# A minibinder for a DUF6950 protein from Devosia

A tryptophan sits on a helix of the target, a DUF6950 domain-containing protein from Devosia, with a phenylalanine one turn away. Lysines, polar loops and a short strand surround this aromatic pair, forming the site for a 66-residue binder.

Target sequence: MPWPPAIPARVPGWERAFVAVMTEQLALPFGWSPDAHCLGTPALLCVGMTGVDPMHGFKRHSTEAAAWKQLFKLGFSDVEGALQAVFPEISPLLARRGDCGILDQEVEGRPSIATFVIMGSQAVGRSPRGPVYVPVGALRRCFAIGAP

Starting binder: NINPAVAKYLLEQFDKRKGFMRAILGSEEFSEVAGVSAKKLRRFSDEEMKEFIVENSVTVLDFIEQ

Computed backbone of the complex, before any changes:
Amino acid sequence: MPWPPAIPARVPGWERAFVAVMTEQLALPFGWSPDAHCLGTPALLCVGMTGVDPMHGFKRHSTEAAAWKQLFKLGFSDVEGALQAVFPEISPLLARRGDCGILDQEVEGRPSIATFVIMGSQAVGRSPRGPVYVPVGALRRCFAIGAP
Amino acid sequence: NINPAVAKYLLEQFDKRKGFMRAILGSEEFSEVAGVSAKKLRRFSDEEMKEFIVENSVTVLDFIEQ
Repeated sequence: MPWPPAIPARVPGWERAFVAVMTEQLALPFGWSPDAHCLGTPALLCVGMTGVDPMHGFKRHSTEAAAWKQLFKLGFSDVEGALQAVFPEISPLLARRGDCGILDQEVEGRPSIATFVIMGSQAVGRSPRGPVYVPVGALRRCFAIGAP
Repeated sequence: NINPAVAKYLLEQFDKRKGFMRAILGSEEFSEVAGVSAKKLRRFSDEEMKEFIVENSVTVLDFIEQ
């Protein structure tokens, strides 16, 4: 199957899936785990809200390194490039609950790209110290999860 | 092990794709192969990581390509 797959519109009742995914993801410790997709929370939201796995055809890996090596071998430099390849970019002014975005942050003294999920007027991301909330307008780029 | 041509390639990849290179080389899986703690690898400066890549070029390449 060619990658990335076409992402359809959200299914009726997508809000229940959104709550379920976010409840689980925000309860997880910071870092990679076997339950995380390579694209993190946005990929899980896409599965739950649209029924389409944006990583369909990728091997599901039990290790952190295997997941990153797969994206690296596809030619991506970071998660931003991978998100842009899969999800349409949208203005933060048009982003809605269930969409995602990115913000630059520092983890252990290193620049990092953090993924945030739009909850409403605020977006939430995971950090070593727990969930972080920012206004949607603070996000550098936003991406739609689900076709219009 | 050290291979200058491999080291040059890996340094170019580090400069171009630093985020994924750091994620791969800072993993627990690579830590086990390299014999260096993942915590230490994640704390390397860019220059320390480049020195590490040069000194361990074959090991790094083999890990990435497996």

All structures here are computed, and every effect on binding is a model's judgement of a predicted interface, not a measurement.

At the start, binder residues F20, A23 and I24 gather around the target's W68, while Q13, R17, F20, M21, I24 and I64 touch its F72. The binder's C-terminus lies by target K69 and K73. Each trial alters the reference, meaning the best design so far.

## 1. R17A, F20Q, R42H and E65Q

With R17A, F20Q, R42H and E65Q together, the design scores below the starting reference, and the changes are dropped. No reliable pose emerges. In the reference, binder R17 lies along target F72 and the G75–S77 loop, and F20 nestles against W68, L71 and F76. R42 and E65 only graze the target, so losing the arginine at 17 or the aromatic ring seems the likelier cause.

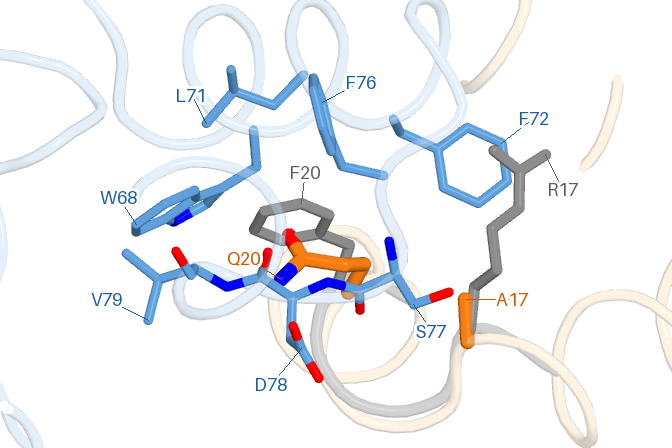
F20Q and R17A, laid onto the earlier pose near target W68, L71, F72 and F76, with old side chains gray, new ones orange and target residues blue. Dashes in these pictures mark polar contacts in a single prediction; the text counts only contacts that most of the models share.

## 2. G19Q and E29Q

G19Q and E29Q come next, and the modelled interface improves greatly. In the binder's second helix, G19 hardly reached target S77. Glutamine now rests against D78 and V79 and hydrogen-bonds to S112 and the backbones of V79 and I113.

In the third helix, Q29 keeps the glutamate's contact with target T63 and A65, trades a hydrogen bond to T63 for one to the A65 backbone, and removes a negative charge near E64. Either change could account for the gain, which comes despite binder K16 losing its bond to target S77 and F20 its contact with F72. Both are carried forward.

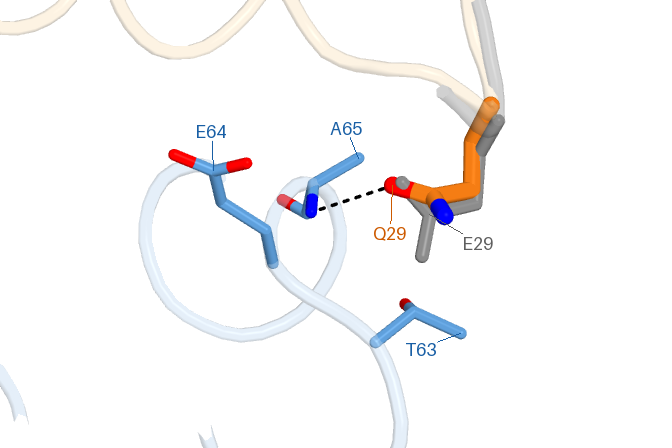
E29Q beside target T63, E64 and A65.

## 3. S27T

The single change S27T scores above the reference and is kept. In the loop after the binder's second helix, serine touched only target A65, whereas threonine also reaches E64. Its extra methyl group probably fills a little space at this edge while preserving the hydroxyl.

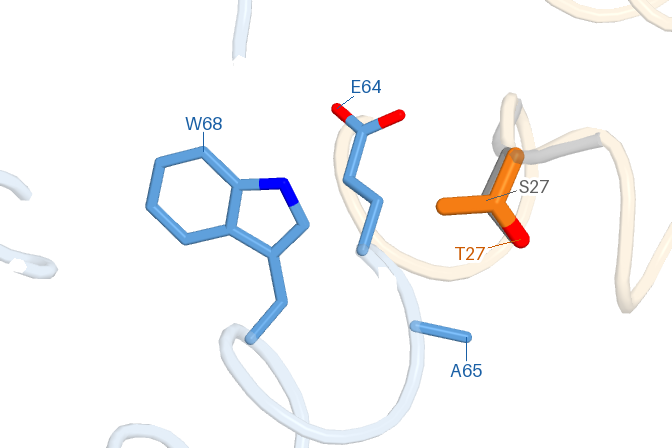
S27T with target E64, A65 and W68.

## 4. E12K, R22P, I64L and Q66S

When E12K, R22P, I64L and Q66S are combined, the modelled interface improves, and all four enter the reference. Proline at binder position 22 still touches target R110 but no longer sets a positive charge beside it, and binder D46 gains a salt bridge to that arginine. Terminal S66 hydrogen-bonds to target K69 and, through backbone, to K73, both of which the glutamine only brushed.

Binder K16 and Q19 also gain backbone bonds to target S77. L64 meets target F72 as isoleucine did, and position 12 has no lasting contact before or after. Charge relief and new hydrogen bonds are both plausible causes, but neither is isolated.

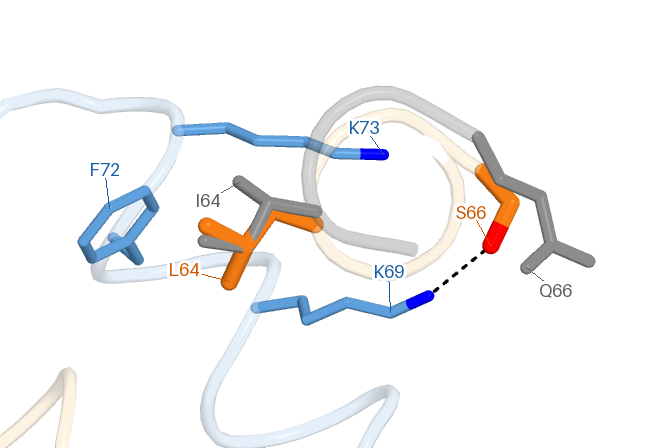
I64L and Q66S near target K69, F72 and K73.

## 5. R17K

R17K scores far below the reference and is discarded. In the loop after the binder's first helix, lysine keeps the charge and still lies against target F72, G75, F76 and S77. Arginine, however, hydrogen-bonds to the backbones of both F72 and F76, and lysine only to that of F72. The broad guanidinium group seems to bridge acceptors that a single amine cannot span.

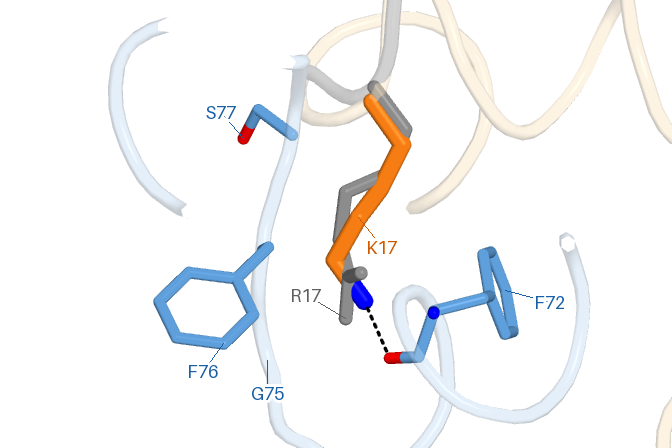
R17K against target F72, G75, F76 and S77.

## 6. R17G, Q19P, F20Y and E65D

Under R17G, Q19P, F20Y and E65D, the modelled interface deteriorates sharply, so the reference stands. The binder cannot be placed with confidence. Glycine removes the side chain that bonded to target F72 and F76, proline removes Q19's amide and may distort the helix, and tyrosine brings a hydroxyl into F20's close-fitting site. E65 bonded to target K73 through backbone, which aspartate could in principle also do. The blame cannot be apportioned.

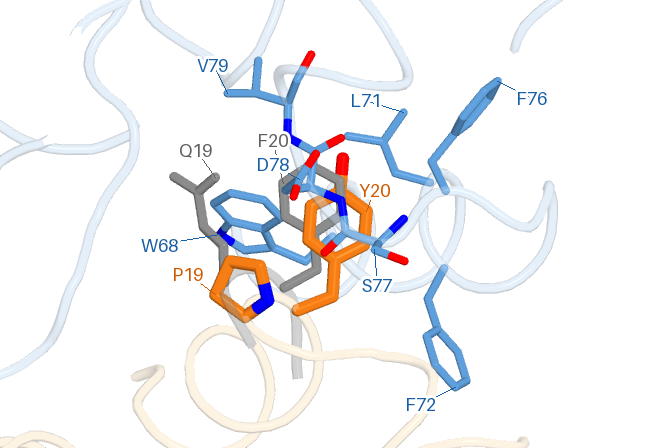
F20Y and Q19P near target W68, L71, F76, S77, D78 and V79.

## 7. F20I and F63M

The pair F20I and F63M scores far below the reference and is not kept. The pose becomes uncertain. Binder F20 had fitted among target W68, L71 and F76 through V79, while F63, in the fifth helix, covered A65 and K69. Both replacements are hydrophobic, which suggests that at least one site needs the size or flatness of a ring as well.

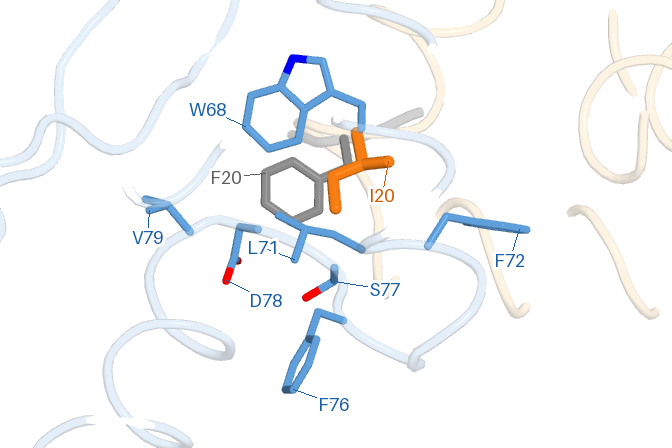
F20I among target W68, L71, F72, F76 and V79.

## 8. F14W

With F14W, the modelled interface improves, and this variant becomes the reference. Phenylalanine in the binder's first helix scarcely reached target R110, but tryptophan settles against it. A larger, electron-rich ring is a good partner for arginine, possibly through a cation–π interaction. Binder Q13 also regains contact with target F72.

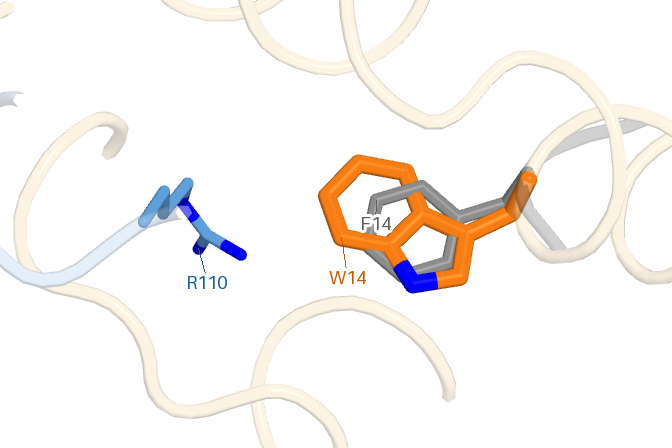
F14W beside target R110.

## 9. Q29K

Q29K scores far below the reference, so glutamine stays. Where Q29 lay on target T63 and A65 and bonded to the A65 backbone, lysine finds no stable partner, despite the nearby acidic E64. Binder Q19 and F20 pick up contacts with target W68 and F72 respectively, but R17 loses hold of F72 and G75. A well-fitted amide seems more useful here than a complementary charge, and its loss may shift the binder.

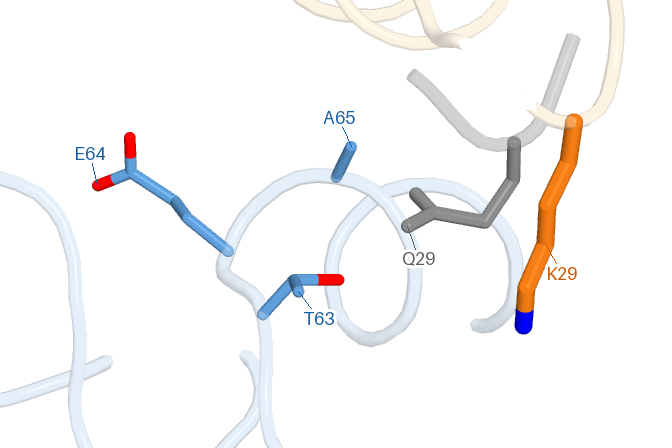
Q29K near target T63, E64 and A65.

## 10. R17H, M21F, F63L and S66W

Combining R17H, M21F, F63L and S66W makes the modelled interface deteriorate greatly, and none is retained. There is no dependable pose to inspect. Histidine lacks the reach of R17, phenylalanine may crowd the spot where M21 met target F72, leucine removes the ring over A65 and K69, and tryptophan replaces a small polar partner of K69. Any of these could contribute.

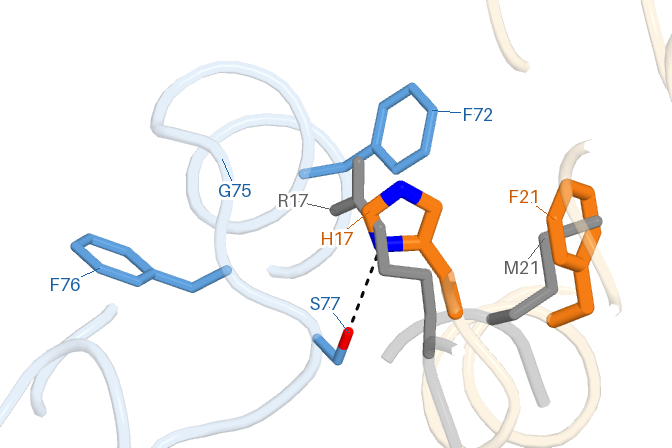
R17H and M21F by target F72, G75, F76 and S77.

## 11. R17W and Q29N

A design bearing R17W and Q29N scores far below the reference and is set aside. Its placement is unresolved. Tryptophan offers surface but only one side-chain donor, making it an unlikely substitute for arginine at the backbones of target F72 and F76. Asparagine keeps the amide of Q29 but may be too short to reach target A65.

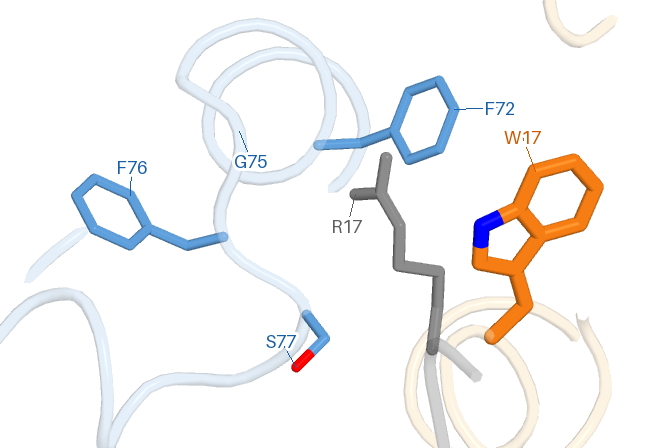
R17W next to target F72, G75, F76 and S77.

## 12. K16M, A23N, T27S and E65L

After K16M, A23N, T27S and E65L, the modelled interface deteriorates markedly, and the reference is unchanged. Binder M16 keeps the backbone bond to target S77, and N23 still touches W68, though with a polar group where a methyl sat. S27 loses target E64, undoing the gain of trial 3, and L65 loses the backbone bond to K73. These modest differences do not fully explain so large a fall.

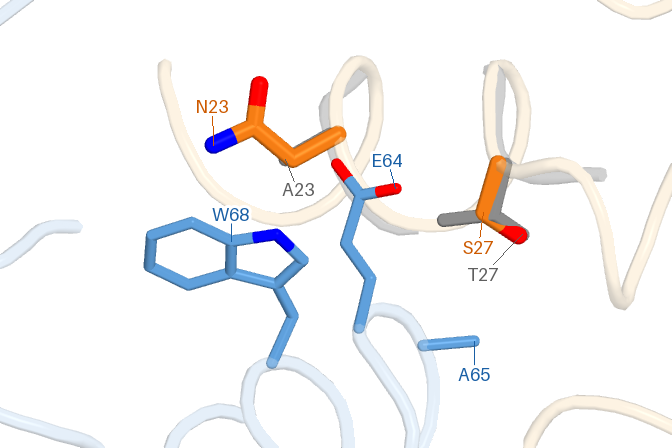
T27S and A23N near target E64, A65 and W68.

## 13. F63A

On its own, F63A scores far below the reference and is rejected. No trustworthy pose remains. Alanine can still offer a backbone bond to target K69, but cannot cover A65 and K69 as the ring did. The side chain therefore appears important, whether for that contact, for the binder's own fold, or for both.

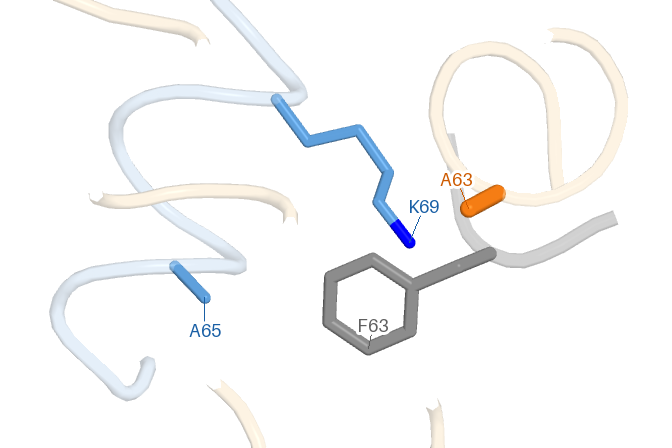
F63A beside target A65 and K69.

## 14. R17K

R17K, now in the background containing W14, scores far below the reference and is not adopted. Lysine again lies along target F72 and G75–S77, this time with neither backbone hydrogen bond. Together with trial 5, this suggests that charge and contact alone cannot replace arginine's bonding geometry.

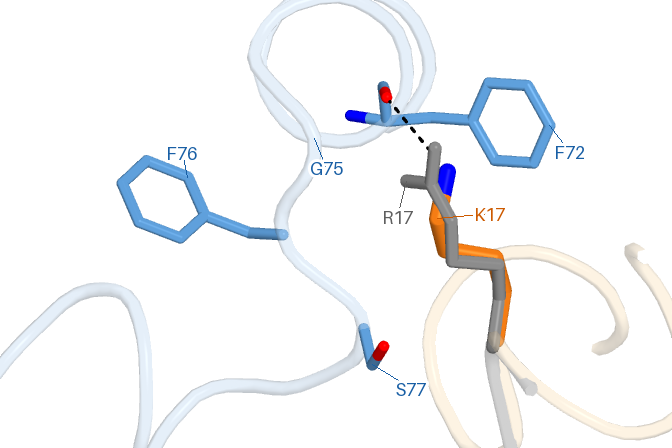
R17K alongside target F72, G75, F76 and S77.

## 15. Q19L and Q29Y

With Q19L and Q29Y, the modelled interface deteriorates steeply, and both glutamines stay. The model gives no convincing arrangement. Leucine cannot make the side-chain hydrogen bonds of Q19 in the region of target V79, S112 and I113, and tyrosine may be too bulky where Q29 met T63 and A65. Their separate costs are unknown.

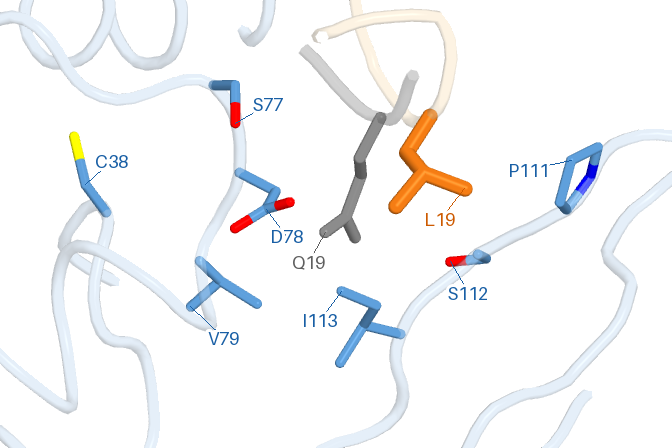
Q19L near target D78, V79, S112 and I113.

## 16. S66E

S66E scores about level with the reference, which keeps its serine. Glutamate replaces the hydrogen bonds to target K69 with a salt bridge and preserves the backbone bond to K73. At a flexible and probably solvent-exposed terminus, an ion pair may be worth little more than the bonds it displaces.

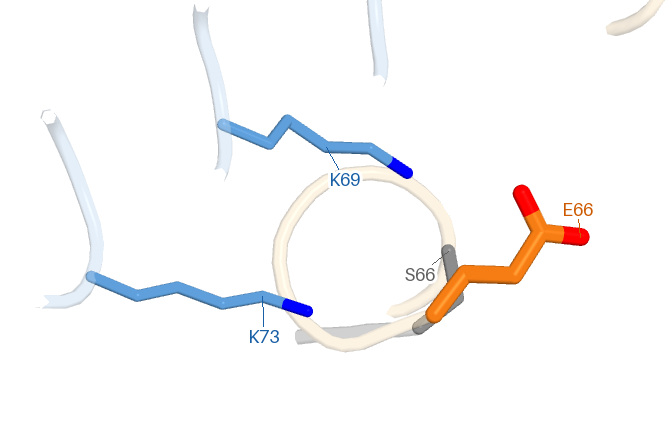
S66E with target K69 and K73.

## 17. F20K

The lone change F20K scores far below the reference and is dropped. The binder has no well-defined pose. Lysine removes the ring that fitted against target W68, L71, F76 and V79 and would put a charge among these nonpolar side chains. Neighbouring D78 apparently cannot compensate.

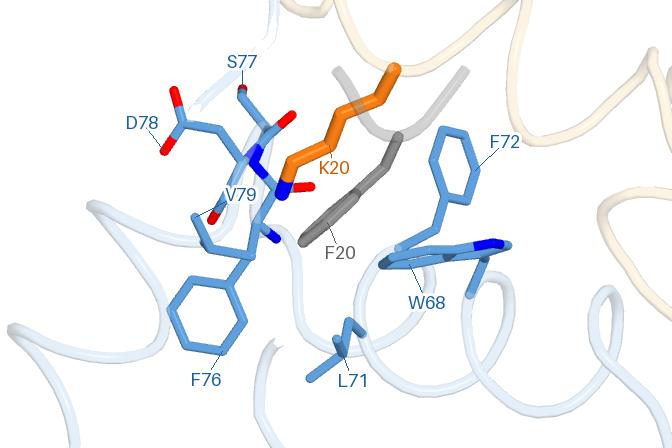
F20K laid onto the earlier pose among target W68, L71, F76, D78 and V79.

## What this target wants from a binder

The best design is the reference set in trial 8. It carries E12K, F14W, G19Q, R22P, S27T, E29Q, I64L and Q66S, scores far above the start, and has a confidently predicted interface.

Final binder: NINPAVAKYLLKQWDKRKQFMPAILGTEQFSEVAGVSAKKLRRFSDEEMKEFIVENSVTVLDFLES

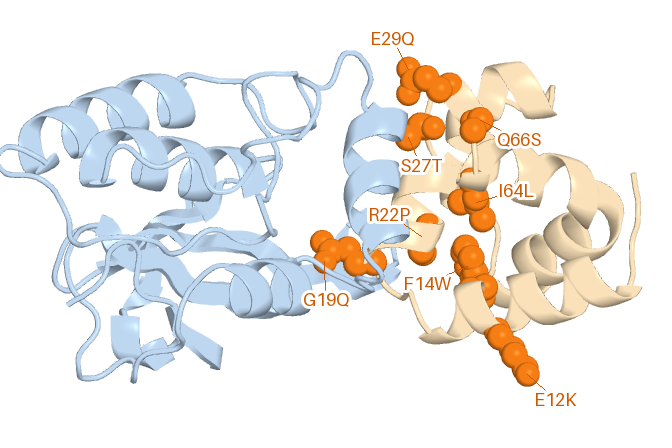
The final complex, with the target pale blue, the binder pale orange and side chains that differ from the start as orange spheres.

The predictions favor a nonpolar centre. Binder F20 fits beside target W68 and L71, supported by M21, A23, I24 and L64 around W68 and F72, while binder F63 covers target A65 and K69. Every design lacking either phenylalanine scores lower, although only F20K and F63A test them singly.

Around that centre, the predictions favor side chains that hydrogen-bond to the target's backbone: arginine at binder position 17 for F72 and F76, glutamine at 19 for V79 and I113, and glutamine at 29 for A65. The glutamines arrived together, so their shares of the gain are unresolved. At the rim, tryptophan at 14 suits target R110, threonine at 27 suits E64 and A65, and either serine or glutamate at 66 serves K69.

The changes to avoid are lysine at binder positions 17, 20 or 29 and shrinking F63 to alanine. Less certainly, the predictions also favor keeping like charges away from target E64 and R110.